Fitting a minibinder to an erythromycin biosynthesis CIII-like protein

The starting design is an 89-residue minibinder with several strands and a helix near its C-terminus, and it has no well-defined position on its target. That target is an erythromycin biosynthesis protein CIII-like C-terminal domain-containing protein from Actinomycetes, possibly just one domain of it. All structures and binding effects here come from computation, not measurement.

Target sequence: MLLVSLGSAYTRQAAFYRECVAAFGDLPGWHVVLQIGKYVDPGELGEIPANVEVHNWVPQLAILERADAFITHAGMGGSSEGLYCGVPMIAVPQGAEQPMNADRLVELGVARRLDMADATAGALRAALTELTADAEVARRVARLRDEVRAEGGTARAADLIEDALR

Starting binder: MRRASKLEIFDDGKSDYYFVRIDRDRDDDDDDSDDVVVSLSDDSAKSASISAMFLGGWVIIQIPKSKSLTSLQSILQAIRDFVEFVRQR

Predicted complex (target, then binder):
């Protein structure tokens, strides 16, 4: 299962969603949940293949618990939820903190970055194929998931922030 | 042994947030001690809140802009208040 979601703020991206339908529509073995936000109508995406669900809103955490990959804008919420669920990511950052989160997720070895301007159907399909074929990505994201779920992370983060303020 | 941390505050000029990045220096031989990823939020406040995400020794803190958060000292104080909130929970 693949989740595609650009969050809630910068979701007027009908062209990007059409590229996702072209990339992943009728892709064998994949079921796609495509969250398009509140500003794009499903009718703007053309004909929707049977393996693609299109929604204005989704219960993202519940879907991520069953997802094999996640295409995300790499906002604070999406990045943390992807890691919590142990899901490899394709980061498509648009602004704010998203580019920094995307770069760090790539440095951690759990994501690939693909800028919106380069997000053609071919590039999206290649990124998904390469990400999900890489056993090291799967191992790293599972390890980080276990670390994220471990107790004491909040205290360690607080210690780091306080140390930096001294 | 003392470890150095780098703290940068920036404003992308486009969002309603300041962003604070904290980088922890890592030894080249520190291969088994990658830090935990943690997402922190002060959701007890009923308005816009500070949130933080820790990504393996790298912290991004998102601070909502306001009239009272316009100086370096005020931003740093907001971060200290946020840490105190986190430690009480």
């Amino acid at each position: 299962m693949l989740l595609v979601s650009l969050g809630s703020a910068y979701t007027r991206q009908a062209a990007f969603y059409r590229e996702c339908v072209a990339a992943f529509g009728d892709l064998p073995g994949w079921h796609v949940v495509l969250q398009i936000g509140k500003y794009v109508d499903p009718g703007e995406l053309g004909e929707i293949p049977a393996n693609v669900e299109v929604h204005n809103w989704v219960p993202q955490l519940a879907i991520l618990e069953r997802a094999d990959a996640f295409i995300t804008h790499a906002g604070m919420g999406g990045s943390s939820e992807g890691l919590y669920c142990g899901v490899p990511m394709i980061a498509v950052p648009q602004g704010a903190e998203q580019p920094m989160n995307a770069d760090r997720l790539v440095e951690l070895g759990v994501a690939r970055r693909l800028d919106m301007a380069d997000a053609t159907a071919g590039a999206l399909r290649a990124a998904l194929t390469e990400l999900t074929a890489d056993a090291e990505v799967a191992r790293r994201v599972a390890r980080l998931r276990d670390e994220v779920r471990a107790e004491g992370g909040t205290a360690r983060a607080a210690d780091l922030i306080e140390d930096a303020l001294r | 042994m003392r470890r150095a941390s780098k703290l940068e505050i920036f404003d992308d000029g486009k969002s309603d947030y300041y962003f604070v990045r904290i980088d922890r220096d890592r030894d080249d031989d520190d291969d088994d001690s990658d830090d935990v990823v943690v997402s922190l939020s002060d959701d007890s406040a009923k308005s816009a809140s500070i949130s933080a995400m820790f990504l393996g020794g790298w912290v991004i803190i998102q601070i909502p802009k306001s009239k009272s958060l316009t100086s370096l000292q005020s931003i740093l104080q907001a971060i200290r208040d946020f840490v105190e909130f986190v430690r009480q929970r």

Every edit is in the binder. Each mutant is built on and compared with the parent sequence, meaning the best design so far.

What happens when W58M replaces a tryptophan in the binder's fifth strand? The edit is predicted to stabilize the complex. Where there was no reliable pose, M58 now rests against target M100 and R104. A flexible methionine may fit these long side chains more easily than a rigid ring does, although there are no earlier contacts to compare. This mutant becomes the parent sequence.

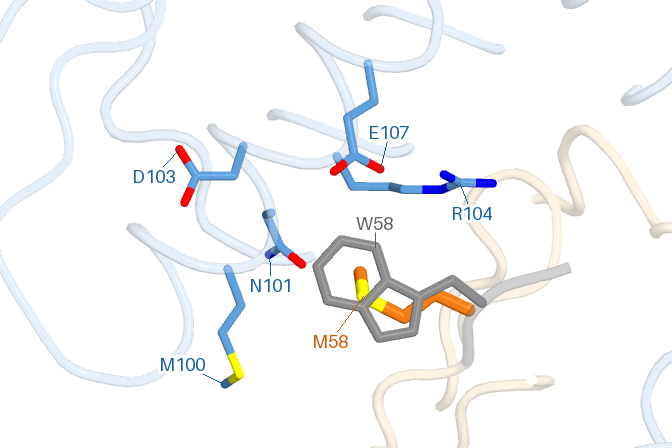
W58M near target M100 and R104, with the old side chain in gray, the new one in orange and target residues in blue. Here and below, any dashes link polar atoms that lie close in one sampled model; the text goes by what most predictions agree on, which may be fewer bonds.

How does I22V/I60M, in the second and fifth strands, compare? This pair is predicted to stabilize the complex, and both edits are carried forward. Binder residue 22 shifts from target I161 and A164 to L160, while binder V59 gains contact with target A157. M60 meets the same target residues as the isoleucine did: M76, E97 and M100. The hydrophobic surfaces may fit together better, but neither edit can be credited alone.

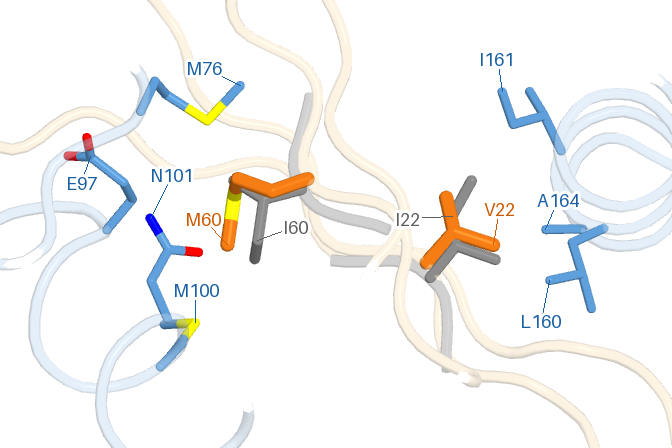
I60M and I22V, with target M76, E97, M100, L160, I161 and A164.

What does M1F/V86H do at the two ends of the binder? It is predicted to destabilize the complex greatly. Residue 1 has no lasting target contact in either form. In the binder's helix, V86 grazes target T154 and A158, whereas H86 presses on T154. Binder V22 moves from target L160 to A164, and binder V59 loses target A157. The larger, more polar histidine may disturb the neighboring packing, though its effect is not isolated.

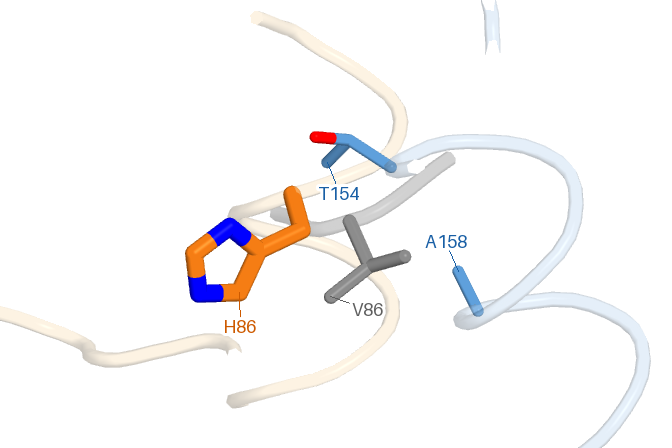
V86H beside target T154 and A158.

What follows from F10A in the binder's first strand? The predicted effect is destabilizing. The phenylalanine covers target A96, E97 and M100, but alanine only brushes M100. Binder D34 gains a salt bridge to target R156, and binder R24 is no longer close to that like charge. Even so, the lost packing seems to matter more, suggesting that position 10 needs more than a methyl group.

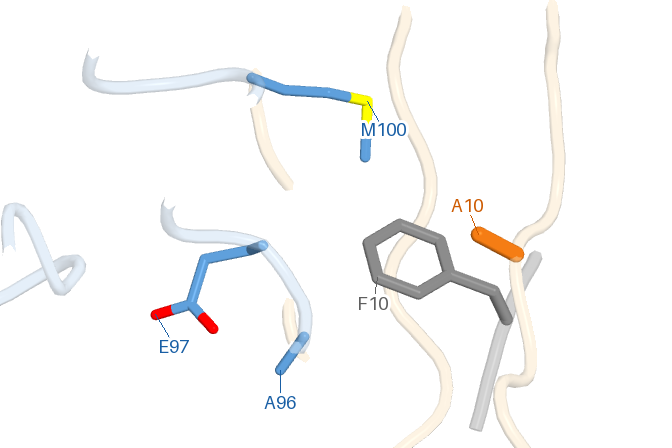
F10A with target A96, E97 and M100.

How does the complex respond to D34M in the binder's acidic loop? It is predicted to be destabilized. D34 forms a salt bridge with target R143, which methionine trades for packing against target L108 and L144. Binder V36, V37 and V86 also gain contacts. The added nonpolar contact apparently does not repay the loss of a charge pair in this loop.

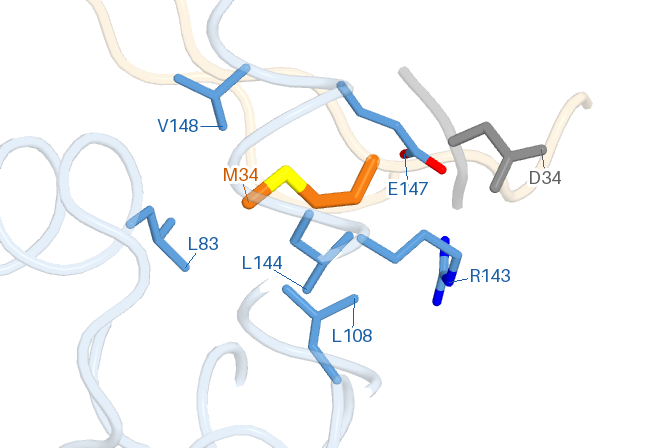
D34M among target L108, R143 and L144.

And D35T/V86A, in that loop and the helix? Together they are predicted to destabilize the complex. Binder D35 pairs with target R156, while threonine makes only glancing contacts around target L83, L108 and L144. A86 stays as marginal as the valine, and binder V83 loses contact with target E162. The missing salt bridge is a plausible cause, but the helix edit may contribute.

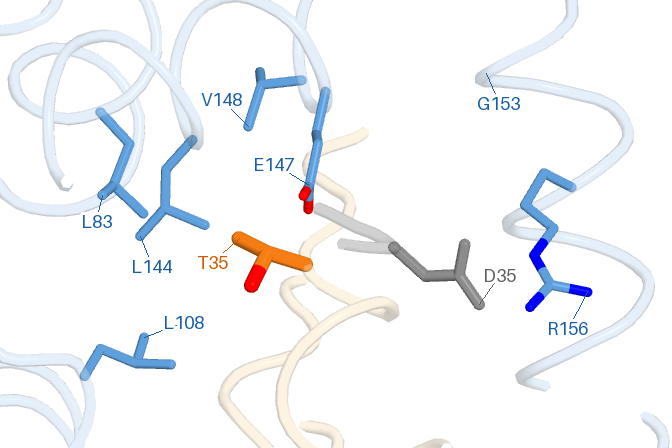
D35T with nearby target residues, including L83, L108, L144 and R156.

What is the effect of F19N/S33H, in the second strand and the acidic loop? Destabilization is predicted. Binder F19 lies against target A96 and E97, and asparagine keeps only E97. Residue 33 exchanges a faint touch on target L108 for one on E147. Binder Q62 gains a hydrogen bond to target E97, but binder M58 loses target M100. Reduced hydrophobic cover of this patch may be responsible.

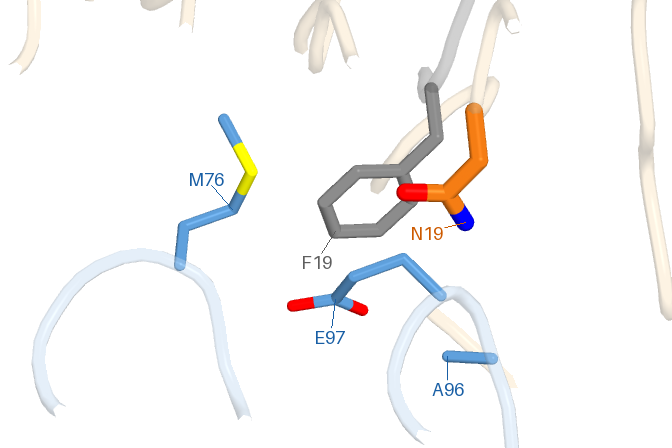
F19N near target M76, A96 and E97.

How does A4L/F19V fare, with one edit in the N-terminal loop and one in the second strand? It is predicted to destabilize the complex severely. L4 reaches target L160, D163 and A164, where alanine had no steady contact. V19, like the asparagine, keeps target E97 but loses A96, and binder D12 and K14 lose their contacts with target Y10. Hydrophobicity alone may not be enough at position 19, although the leucine could share the blame.

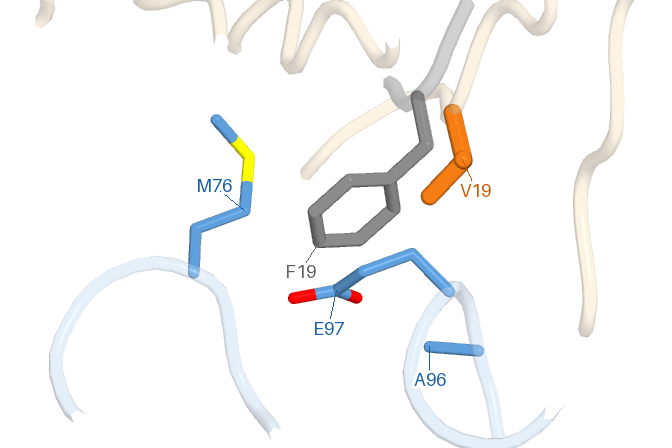
F19V near target M76, A96 and E97.

What about V36H/M60I, which changes the acidic loop and restores the original residue 60? This mutant is predicted to destabilize the complex. Binder V36 sits against target L144 and V148, and histidine leaves these nonpolar partners for G153. I60 retains target M76, E97 and M100, but binder M58 loses M100. The result fits a preference for methionine at 60, yet the lost valine packing could explain it just as well.

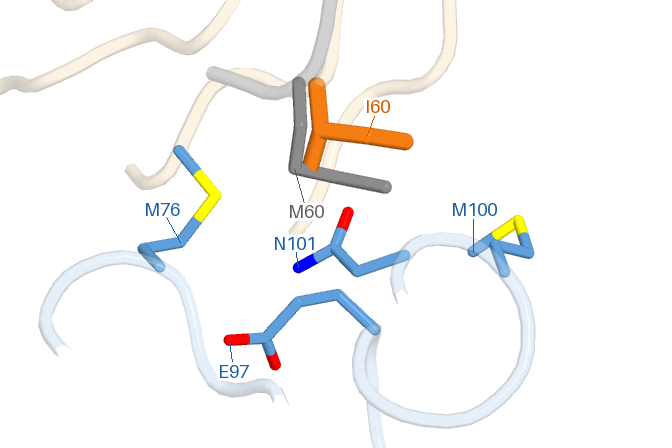
M60I with target M76, E97, M100 and N101.

Where does F10I/A52M, in the first and fourth strands, lead? The pair is predicted to stabilize the complex and joins the parent sequence. I10 gives up target E97 but holds A96 and M100, preserving much of what alanine lost. A52 only skims target M76, whereas M52 reaches target A157. Binder S5 also gains packing and a hydrogen bond to the backbone of target L160. These gains may outweigh binder R26 approaching the like charge of target R104, but the two edits cannot be ranked separately.

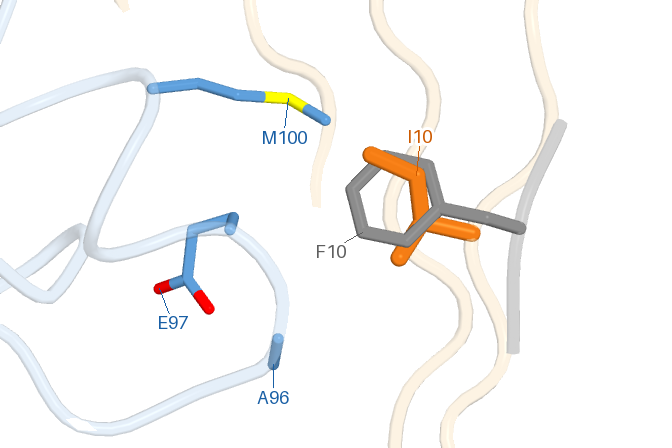
F10I with target A96, E97 and M100.

What comes of F54L in the fourth strand? The predicted stability is essentially unchanged, so the parent sequence stays. Phenylalanine spans target G153, A157 and L160, while leucine keeps only A157, and binder S5 loses target L160. In return, binder D32 forms a salt bridge with target R156, binder L55 meets target N101, and binder R26 leaves target R104. Gains and losses seem to cancel.

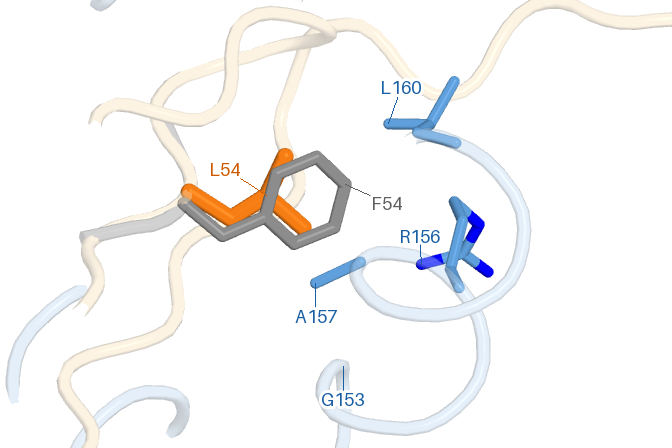
F54L with target G153, R156, A157 and L160.

How does A4N/S51H, in the N-terminal loop and fourth strand, turn out? It is predicted neither to stabilize nor to destabilize the complex appreciably, and it is not kept. Residue 4 goes from brushing target D163 to hydrogen bonding with it through the binder backbone, which needs no particular side chain. Residue 51 remains at the fringe of target M76. Binder S5 loses packing on target L160, perhaps offsetting the new bond.

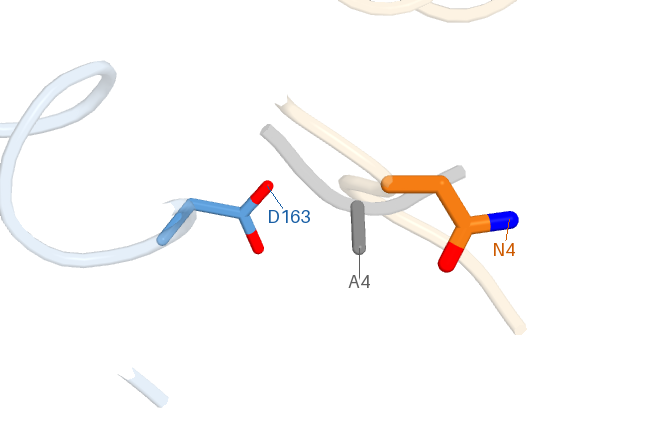
A4N beside target D163.

What do the loop edits S5V/R26P change? They leave the predicted stability about where it was, and neither is adopted. V5 keeps the serine's packing on target L160, D163 and A164 but loses its hydrogen bonds to L160 and D163. Proline removes the positive charge near target R104, and binder V36 and V37 gain packing. Relieved repulsion and new contacts may balance the lost bonds.

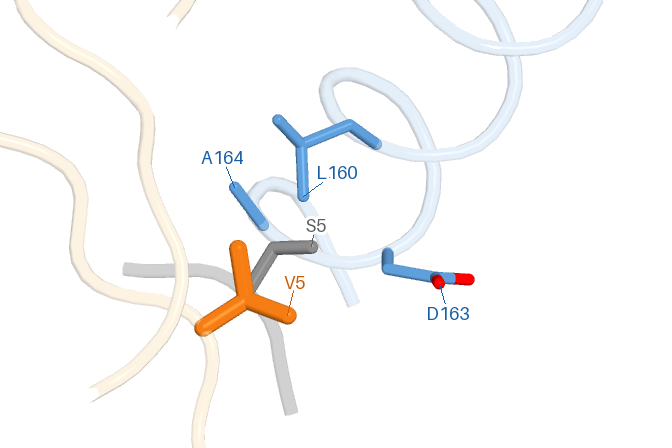
S5V with target L160, D163 and A164.

What results from K14L/R87H, in a loop and the helix? The complex is predicted to lose stability. L14 lies more fully against target Y10 than lysine did. However, binder R87 packs against target A158 and forms salt bridges with D159 and E162, while histidine manages only a hydrogen bond to E162. Binder S5 and V86 lose contacts too. A shorter, mostly neutral side chain probably suits this acidic patch less well, though the pairing leaves that unproven.

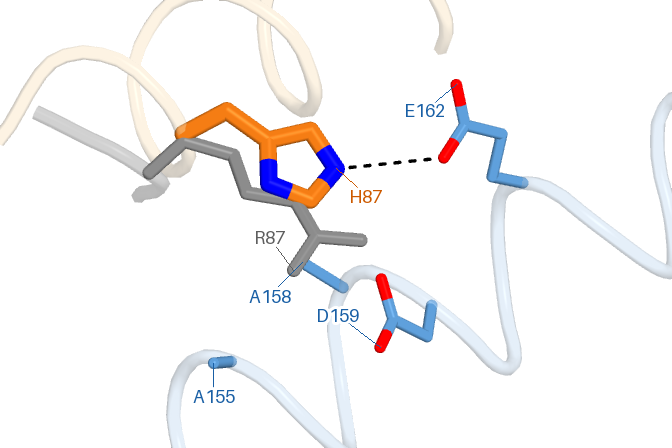
R87H with target A158, D159 and E162.

How does M1G/G57R, at the N-terminus and in the loop before the fifth strand, perform? It is predicted to stabilize the complex, and both edits enter the parent sequence. Residue 1 still makes no steady contact. G57 hardly reaches target R104 and L160, but arginine forms a salt bridge with target E107. That bridge is the likeliest source of the gain, though it is not tested alone, and it comes with R57 lying near the positive target R104 and binder M58 losing target M100.

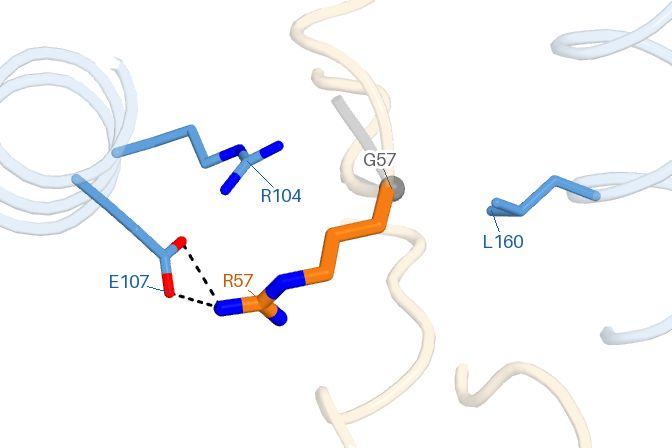
G57R with target R104, E107 and L160.

What happens with S15T/M52A, which alters a loop and returns residue 52 to alanine? A large destabilization is predicted. T15 adds a faint touch on target A9, where serine had no steady contact. Residue 52 loses target A157 and merely skims M76, while binder S5 loses target L160 and binder V22 loses target I161. New contacts from binder D12 and M58 do not appear to compensate. This supports a role for M52 against the target's C-terminal helix, without ruling out harm from the threonine.

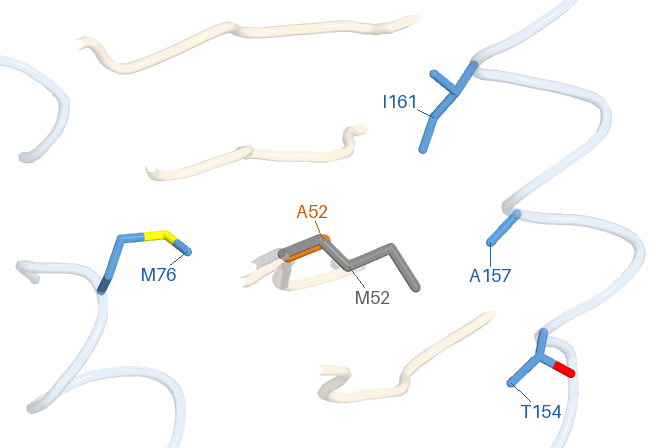
M52A with target M76, A157 and I161.

What is the outcome of F19H/V38Y, in the second and third strands? The pair is predicted to destabilize the complex strongly. H19 retains target A96 and E97 but loses M76, which F19 reaches in this parent sequence. Y38 meets target S80, Y84 and V148, where valine had no steady partner. Meanwhile binder S5 loses target L160 and binder F54 loses target R156. The bulky tyrosine may shift the binder, or histidine may be too polar for position 19.

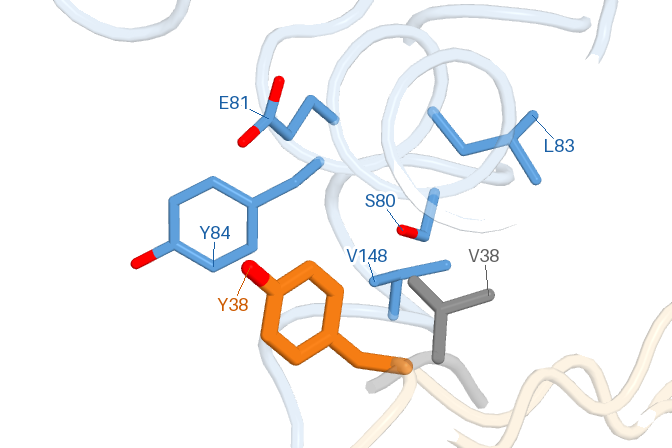
V38Y among target S80, Y84 and V148.

The best design overall carries M1G/F10I/I22V/A52M/G57R/W58M/I60M. It is predicted to form a far more stable complex than the starting design, and its modelled interface is well defined.

Final binder: GRRASKLEIIDDGKSDYYFVRVDRDRDDDDDDSDDVVVSLSDDSAKSASISMMFLGRMVMIQIPKSKSLTSLQSILQAIRDFVEFVRQR

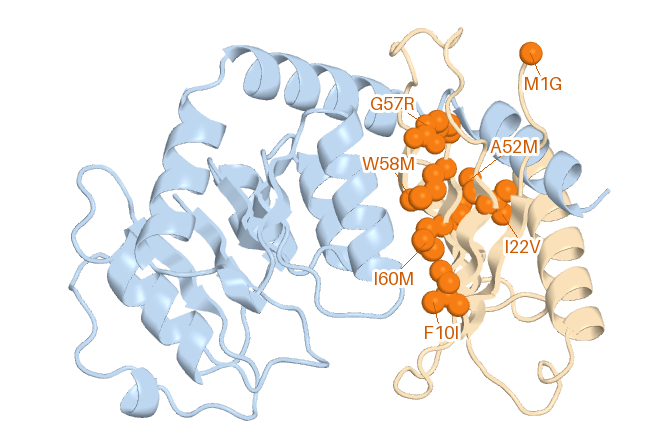
The whole final complex, with the target in pale blue, the binder in pale orange and side chains that differ from the start as orange spheres.

For this target, the predictions favor hydrophobic strand residues covering two areas. Around target M76, A96, E97, M100 and R104, these are binder I10, F19, M53, M58 and M60. Position 10 appears to need a substantial nonpolar side chain, and 58 prefers methionine to tryptophan. Phenylalanine is the safest choice at 19, since every replacement is in a mutant predicted to be less stable, though always alongside another edit. Along the target's C-terminal helix, especially A157, L160 and I161, the packing comes from binder V22, M52, F54, V59, I61 and V83, with leucine tolerated at 54.

Around these areas, the predictions favor complementary charges: arginine at binder 57 for target E107, and at binder 87 for target D159 and E162. They also favor keeping the aspartates at binder 34 and 35, although these make no steady contact in the final model. They argue against shrinking binder 10 or 52 to alanine, trading salt bridges for loose packing, and adding bulk at binder 38 or 86 simply to gain contacts, with the caution that many of these edits are tested only in pairs.